Replacements in a minibinder against GreA

The target is the bacterial transcription elongation factor GreA.

Target sequence: MEFITPEDQSRIQARLDELHHNRTDIKERIAAAREQGDLKENAEYHAMRERQGMEEAEIKRLEEKLQNAQVTDNVEKPDDMVFLGSVVVLKDLSDDSSDLYKLVGTASGSFDADEIEVTASSPMGEALMKARVGETVKVDLPKGVKRFEIVEMRG

Starting binder: MTIDEIHLRIRYLADQSTDAERFLDQALELLAEAAREGIITEEQRENMAKRVKVYRDNMRPVFEEIRRQ

Computed backbone of the complex, before any changes:
């Protein structure tokens, strides 16, 4: 059982709606490619079949996330405490670099968003949960211990 | 190939992998190839690589559970 915010639930549902919409288009493109019947059309057929497989796996993944998640509401916390859905600036004390992180119940897998997603169940997410702005958290990773300072809350 | 297709392909690699480091290597190679082809900028590649590394760490418990079986 994983907790998600109402915003997380809405994002997942919107992505599912998009993927469901794509199903028809992909099926039509596969059918058209198959009917043309030469080697070039066979290459397009295989590419579209691969795309279909990837999108169906994503649908299954997202549906399972919604089925296994519990939406959090009416959560009260101090304004400077990190909790599910918090967006914070973290400073990596090994090199003083800073990045924007979002604590999530389930990672969306967006790799070009402003926020770096950290799941609550990961070592970093466990260290951040209920920590406060100004604290330094210690994260035990396979390649060593990392320390992050919670610099500021952005949301 | 588009940025959305890059994300989808990386998530698919994660779904098919039983090894966190192999997943990371494949994802980073995909990003490097996308940058060489001009699909993403070098700045985009660096940002996405950072996020993939954190994603690998997020998924570590899943990979370790699979490997125990």
């Amino acid at each position: 059982m994983e907790f998600i915010t109402p915003e997380d639930q809405s994002r997942i549902q919107a992505r599912l709606d998009e993927l469901h919409h794509n199903r028809t288009d992909i099926k039509e493109r596969i059918a058209a490619a198959r009917e043309q019947g030469d080697l070039k059309e066979n290459a397009e057929y295989h590419a579209m079949r691969e795309r279909q497989g990837m999108e169906e796996a994503e649908i299954k993944r997202l549906e399972e996330k919604l089925q296994n998640a519990q939406v959090t509401d009416n959560v009260e916390k101090p304004d400077d405490m990190v909790f599910l859905g918090s967006v914070v600036v973290l400073k990596d004390l090994s090199d003083d670099s800073s990045d924007l992180y979002k604590l999530v119940g389930t990672a969306s897998g967006s790799f070009d968003a402003d926020e770096i997603e950290v799941t609550a169940s990961s070592p970093m997410g466990e260290a951040l949960m209920k920590a406060r702005v100004g604290e330094t958290v210690k994260v035990d990773l396979p390649k060593g211990v990392k320390r992050f300072e919670i610099v500021e809350m952005r949301g | 190939m588009t940025i959305d297709e890059i994300h989808l392909r990386i998530r698919y690699l994660a779904d098919q992998s039983t090894d966190a480091e192999r997943f990371l290597d494949q994802a980073l190679e995909l990003l490097a190839e996308a940058a060489r082809e001009g699909i993403i900028t070098e700045e985009q590649r660096e940002n996405m690589a950072k996020r993939v590394k954190v994603y690998r760490d997020n998924m570590r418990p899943v990979f370790e559970e699979i490997r125990r079986q």

All structures and binding outcomes here are computational estimates, and none has been measured.

1. Problem: Binder Asp57, in helix 3, has no steady contact with the target. Is Asp57 to Pro affinity-enhancing, affinity-reducing or neutral? Solution: Strongly enhancing, by prediction, and the variant becomes the working design. Pro57 makes no steady contact either, but the binder shifts: its Asp15 gains a salt bridge to target Arg61 while its Asp4 loses one to target Arg15. The gain may come from this repositioning, since local contacts do not explain it.

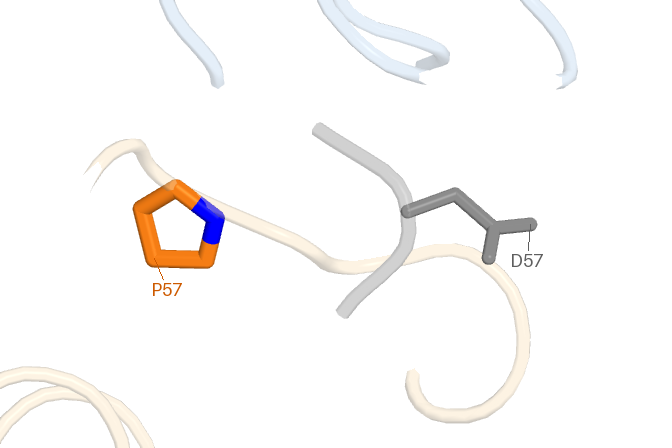
Asp57 to Pro, with the old binder laid onto the new pose, the old side chain gray and the new orange; target residues, blue in close-ups, are too distant to appear. These views use one predicted model apiece and draw its polar contacts as dashes; the description keeps to bonds found in a majority of the models.

2. Problem: Binder His7, in helix 1, lies against target Ser110, Phe111 and Asp112. Would you call His7 to Asn a gain or a loss for binding? Solution: A predicted gain, and we keep it. Asn7 no longer packs against target Asp112, but preserves the hydrogen bonds to that residue and the Phe111 backbone. The smaller amide may supply them with an easier fit.

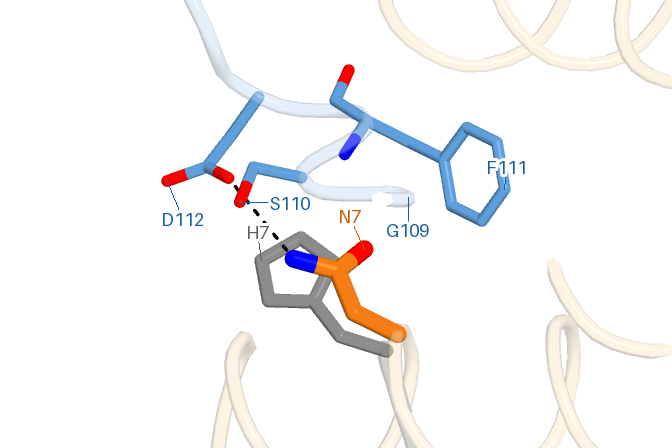
His7 to Asn, beside target Ser110, Phe111 and Asp112.

3. Problem: Binder Tyr12, in helix 1, rests on target Met54 and Ala57. Does Tyr12 to Phe lose or gain affinity relative to the working design? Solution: Neither, as modelled, so the working design stands. Phe12 covers the same residues, suggesting that the hydroxyl adds little on this nonpolar patch.

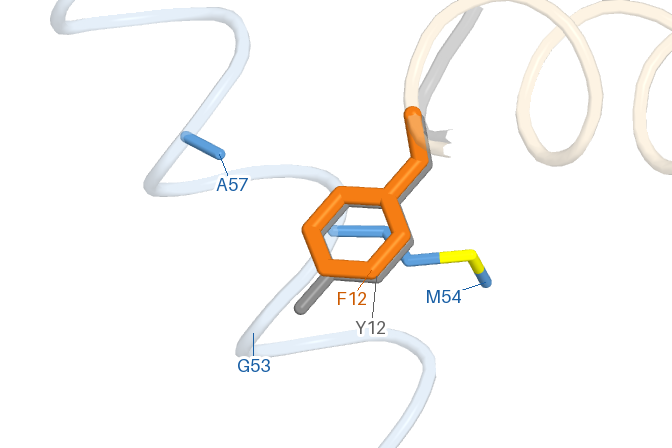
Tyr12 to Phe, with target Gly53, Met54 and Ala57.

4. Problem: Now combine Tyr12 to Phe with Ala34 to Leu, in helix 2, and Pro57 to Asp. Of the old residues, only Tyr12 steadily touches the target. How would you classify this variant? Solution: Affinity-enhancing, as computed, and all three replacements carry forward. Phe12 stays on target Met54 and Ala57, Leu34 makes no steady contact, and Asp57 grazes target Ser122 and Leu141. No single replacement can take the credit, though proline is evidently dispensable in this combination.

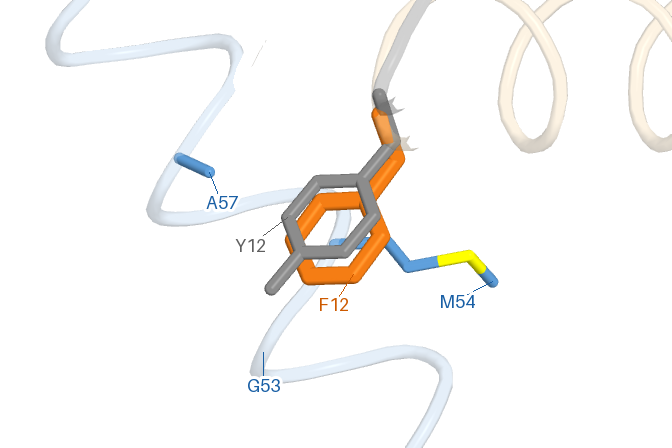
The Tyr12 to Phe replacement, near target Gly53, Met54 and Ala57.

5. Problem: Binder Ile66, late in helix 3, has no lasting target contact. Is Ile66 to Arg a gain or a loss, in your view? Solution: A modelled gain, which joins the working design. Arg66 also lacks a steady partner on the target, so the contacts leave this result unexplained.

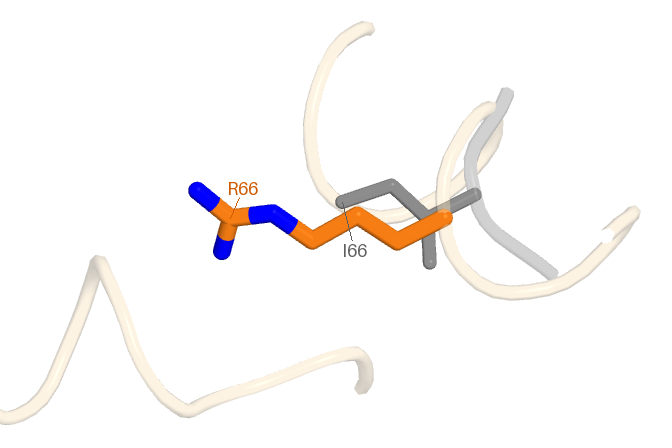
Ile66 to Arg, with no target residue near enough to draw.

6. Problem: Binder Glu21, in helix 2, forms a salt bridge with target Lys143. Can you tell me whether Glu21 to Asp loses or gains affinity? Solution: Predicted affinity hardly moves, and Glu21 stays. The shorter side chain loses the bridge, which therefore seems to contribute little.

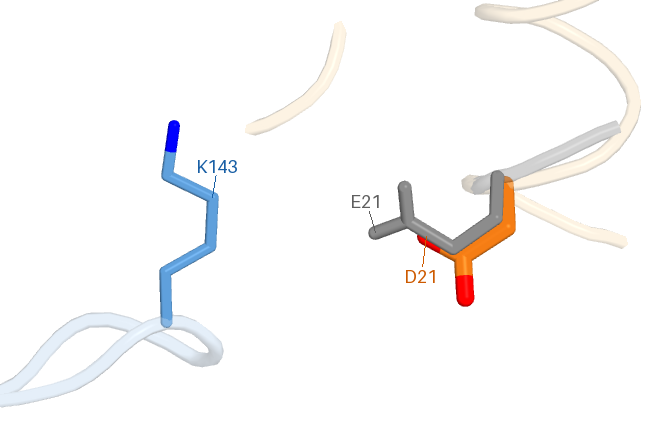
Glu21 to Asp, with target Lys143.

7. Problem: Binder Arg51, in helix 3, lies against target Phe111 and Ile116 and hydrogen-bonds to the backbone of Ala113 and Asp114. Is Arg51 to Met enhancing, reducing or neutral? Solution: It reduces predicted affinity and is set aside. Met51 packs against target Phe111, Ala113 and Ile116, but cannot donate hydrogen bonds from its side chain. Packing alone is probably a poorer grip on this loop.

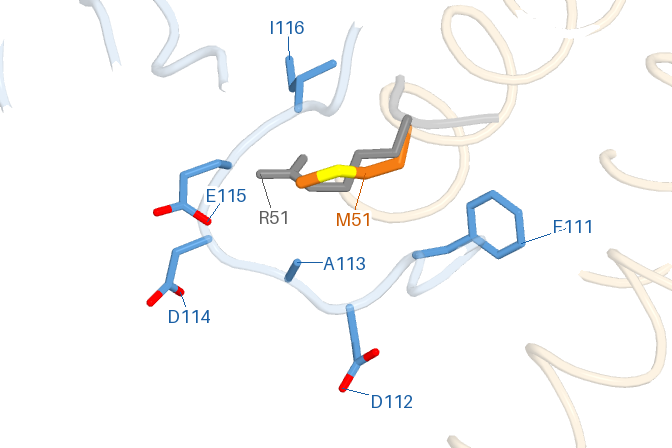
Arg51 to Met, beside the target stretch from Phe111 to Ile116.

8. Problem: Binder Ile10, in helix 1, touches target Phe111. Would you expect a gain or a loss from Ile10 to Leu? Solution: A wash in the prediction, so we retain Ile10. Leucine meets the same ring, and either hydrophobic shape appears adequate.

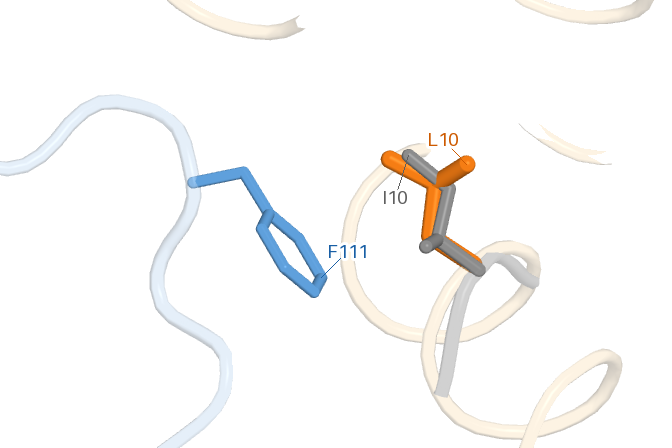
Ile10 to Leu, next to target Phe111.

9. Problem: Binder Asn58, in helix 3, sits against target Val118 and Thr119, hydrogen-bonding to the Glu117 and Thr119 backbone and the Thr119 side chain. Does Asn58 to Arg lose or gain affinity? Solution: It loses a great deal of computed affinity, and Asn58 stays. Arg58 still touches target Thr119, but makes none of those bonds and approaches target Lys65. Excess length and repulsion between positive charges are likely causes.

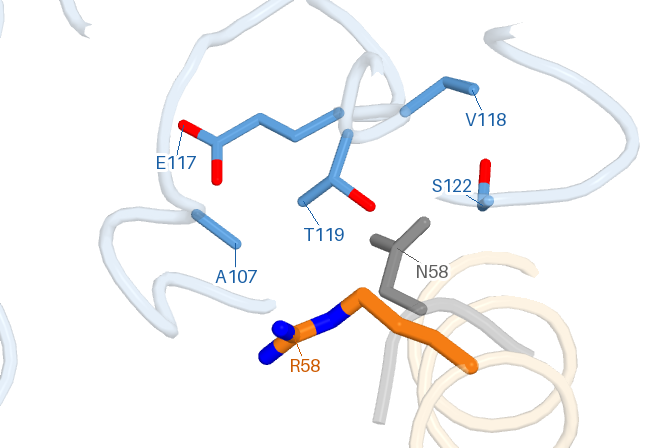
Asn58 to Arg, with target Glu117, Val118 and Thr119.

10. Problem: Binder Arg11, in helix 1, forms a salt bridge with target Glu58 and a hydrogen bond to the Gly109 backbone, despite nearby target Arg15 and Arg61. Where would you class Arg11 to Trp? Solution: As strongly affinity-reducing in the model, so we drop it. Trp11 lies against target Glu58, Arg61 and Phe111 but makes neither polar link, and binder Asp15 loses its bridge to target Arg61. A bulky ring apparently cannot make up for these interactions.

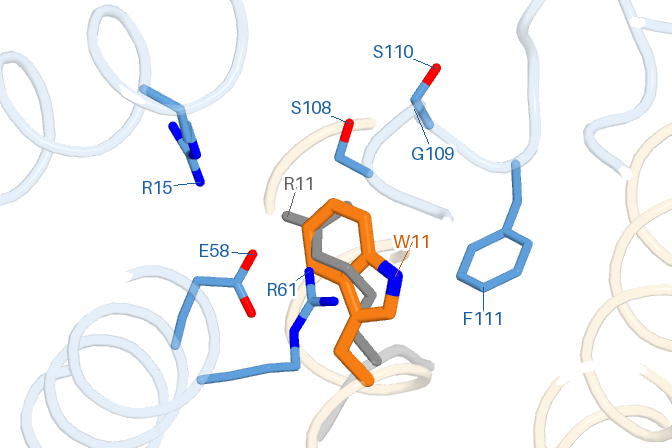
Arg11 to Trp, among target Glu58, Arg61, Gly109 and Phe111.

11. Problem: Binder Leu8, in helix 1, nestles against Arg51, Met54 and Glu58 of a target helix. Is Leu8 to Ile a gain or a loss for binding? Solution: A predicted loss, so leucine remains. Of those partners, Ile8 keeps only Met54. Branching closer to the backbone probably limits its reach.

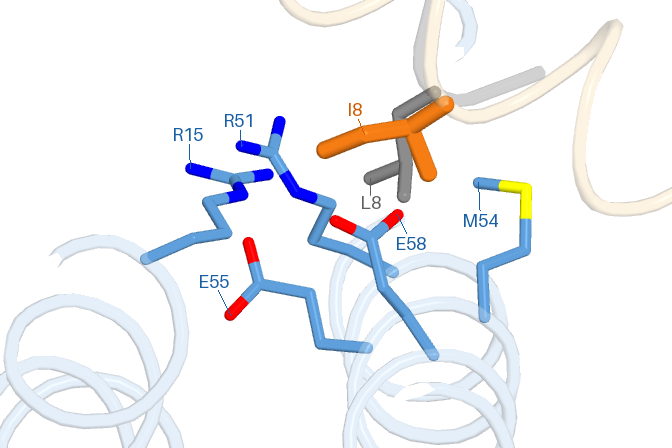
Leu8 to Ile, facing target Arg51, Met54 and Glu58.

12. Problem: Return to binder Arg11 and its links to target Glu58 and Gly109. Does Arg11 to Gln lose or gain affinity against the working design? Solution: It loses modelled affinity and is not kept. Gln11 preserves the bond to the target Gly109 backbone and adds one to Arg61, but cannot form the salt bridge. Retaining the backbone bond may be why it costs less than tryptophan.

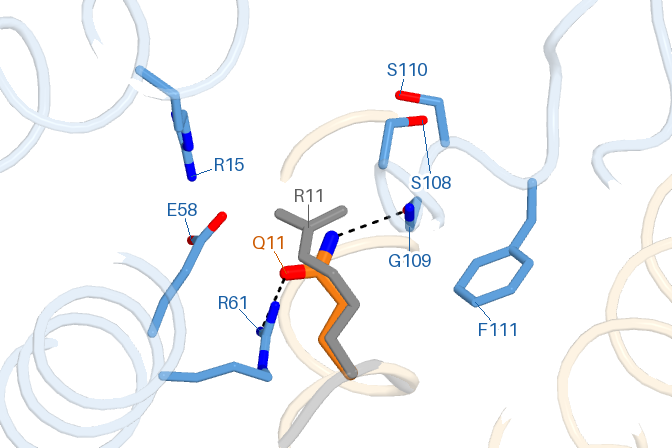
Arg11 to Gln, with target Glu58, Arg61 and Gly109.

13. Problem: Binder Asn7 bonds to target Phe111 and Asp112, while binder Arg9 and Lys50 form salt bridges with target Glu50 and Asp99, respectively. How would you classify Asn7 to His, Arg9 to Pro and Lys50 to Arg together? Solution: Sharply affinity-reducing, by prediction, and we keep none. The variant cannot be placed reliably on the target, so its contacts are unknown. Proline may disrupt helix 1, but its effect is not isolated.

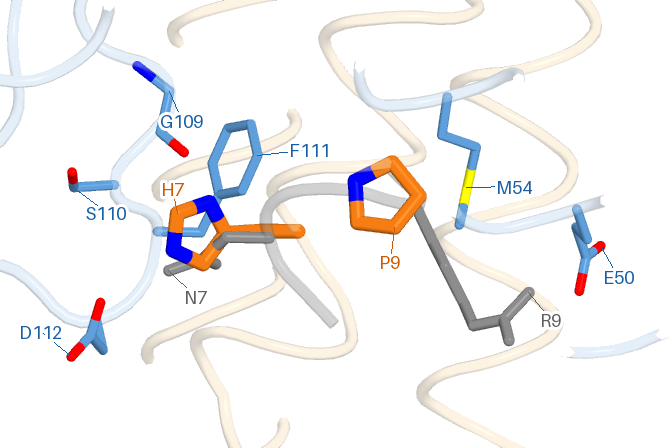
Asn7 to His and Arg9 to Pro, with the variant laid onto the earlier pose near target Glu50, Met54, Phe111 and Asp112.

14. Problem: Binder Asn58 bonds to the target strand at Glu117 and Thr119. Would you judge Asn58 to Asp a gain or a loss? Solution: Seemingly neither, as computed, and the working design is unchanged. Asp58 gives up the bond to target Glu117 but keeps the packing and the bonds to Thr119. A short polar side chain in this position seems sufficient.

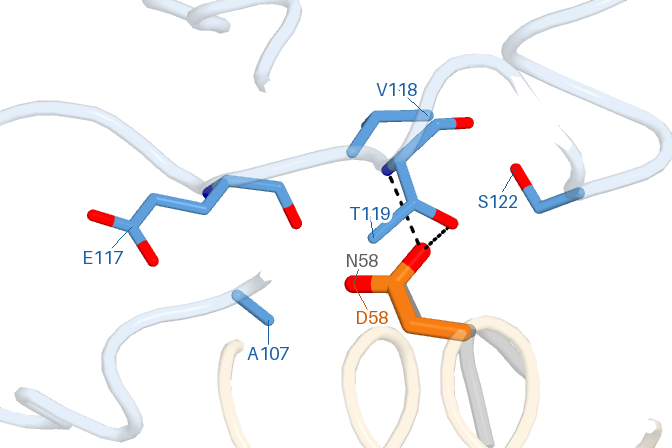
Asn58 to Asp, beside target Glu117, Val118 and Thr119.

15. Problem: Consider again binder Leu8, against target Arg51, Met54 and Glu58. Is affinity lost or gained with Leu8 to His? Solution: Lost, according to the prediction, so Leu8 stays. His8 only brushes target Arg51, and binder Arg9 comes away from target Met54. The polar ring is probably a poor substitute for leucine's hydrophobic packing.

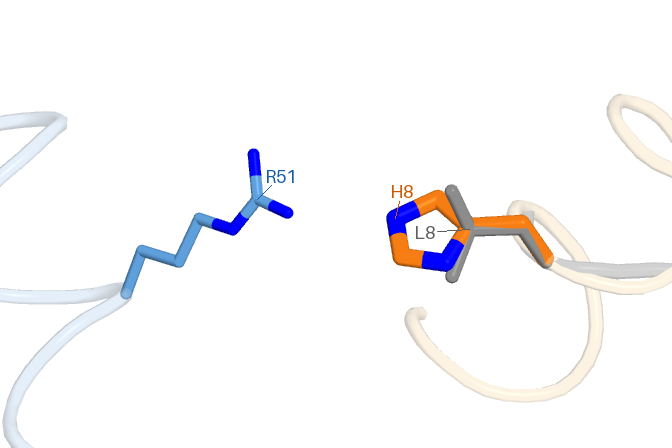
Leu8 to His near target Arg51, with the old binder laid onto the new pose.

16. Problem: Binder Asn58 contacts the target from Glu117 to Thr119. Is Asn58 to Glu enhancing, reducing or neutral? Solution: It reduces computed affinity, and we pass it over. Binder Glu58 makes the contacts that aspartate does, plus a hydrogen bond to target Ser122, so contacts alone do not explain the loss. With the charge the same as aspartate's, extra length and flexibility are the likely cost.

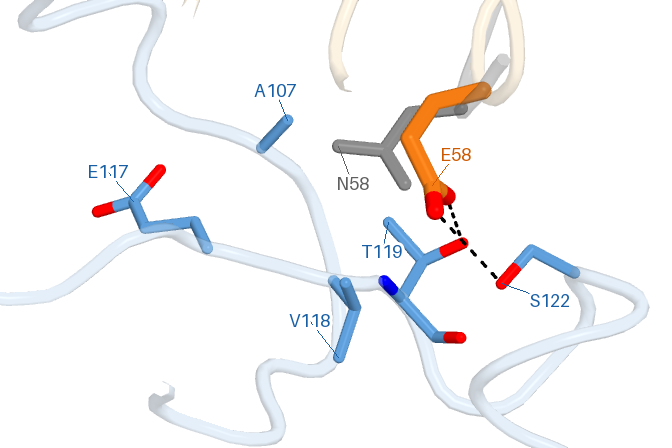
Asn58 to Glu, with target Val118, Thr119 and Ser122.

17. Problem: Binder Leu8 and Phe12 share target Met54, and binder Tyr55, in helix 3, covers target Ala107, Gly109 and Phe111. Do Leu8 to Glu, Phe12 to Arg and Tyr55 to Phe add up to a gain or a loss? Solution: A predicted loss, and none carries forward. Phe55 keeps tyrosine's contacts, but Glu8 and Arg12 make no steady ones, and the salt bridges to target Glu50 and Glu58 disappear. Placing charges over the nonpolar patch is a plausible cause, though the replacements are not tested separately.

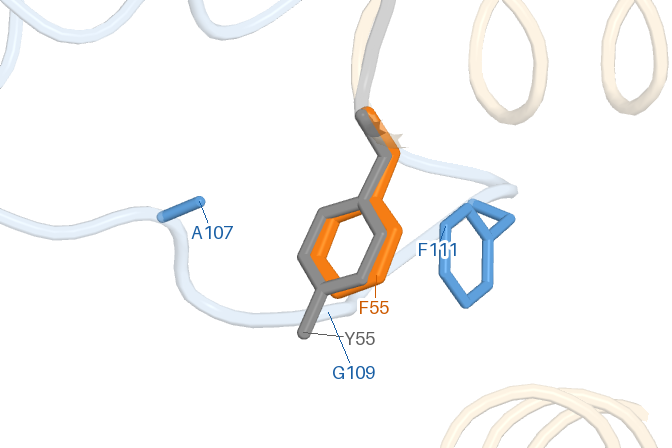
The Tyr55 to Phe replacement, with target Ala107, Gly109 and Phe111.

18. Problem: Binder Asn7 holds the target's Phe111 loop, binder Phe12 meets target Met54 and Ala57, and binder Val54 touches target Ile116. With Asn7 to Lys, Phe12 to Gln and Val54 to Tyr, does the variant lose or gain affinity? Solution: It is predicted to lose heavily and is discarded. No dependable bound arrangement emerges, so we cannot trace the loss to any one contact or replacement.

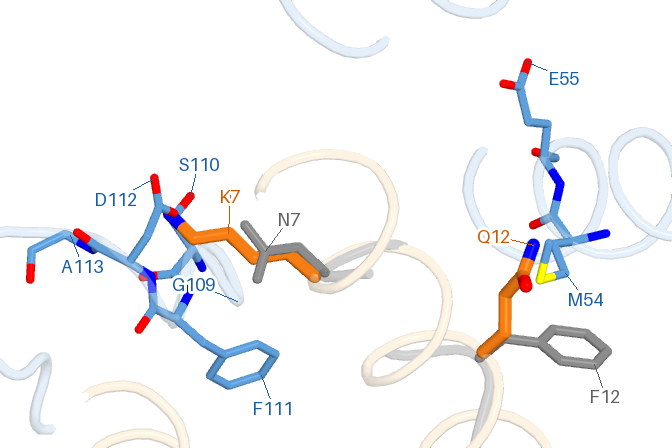
Asn7 to Lys and Phe12 to Gln, with the variant laid onto the earlier pose near target Met54, Phe111 and Asp112.

The best design overall is variant 5, predicted to bind far better than the start. It carries His7 to Asn, Tyr12 to Phe, Ala34 to Leu and Ile66 to Arg, with position 57 back at aspartate.

Final binder: MTIDEINLRIRFLADQSTDAERFLDQALELLAELAREGIITEEQRENMAKRVKVYRDNMRPVFEERRRQ

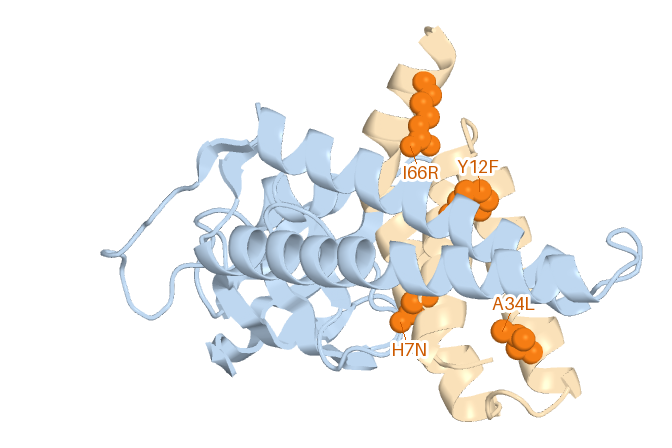
The whole final complex, with the target pale blue, the binder pale orange and the side chains that differ from the start as orange spheres.

What, then, does GreA want from a binder? Along the target helix bearing Met54, the predictions favor leucine at binder position 8 and an aromatic ring at 12, with arginine at 11 linking target Glu58 to the Gly109 backbone. Around target Phe111, they favor hydrogen bonds from binder Asn7 and Arg51, alongside packing from isoleucine or leucine at 10 and the ring of Tyr55. At target Thr119, they favor a short polar side chain, asparagine or aspartate, in binder position 58.

The predictions argue against long side chains at binder position 58, isoleucine or histidine at 8, and trading the polar links of Arg11 or Arg51 for packing alone. Combinations that put charges at 8 and 12, or proline within helix 1, also fare poorly, as does lysine at 7 with glutamine at 12 and tyrosine at 54. Positions outside the interface deserve attention too, since some predicted gains arise where the replaced residue makes no steady contact.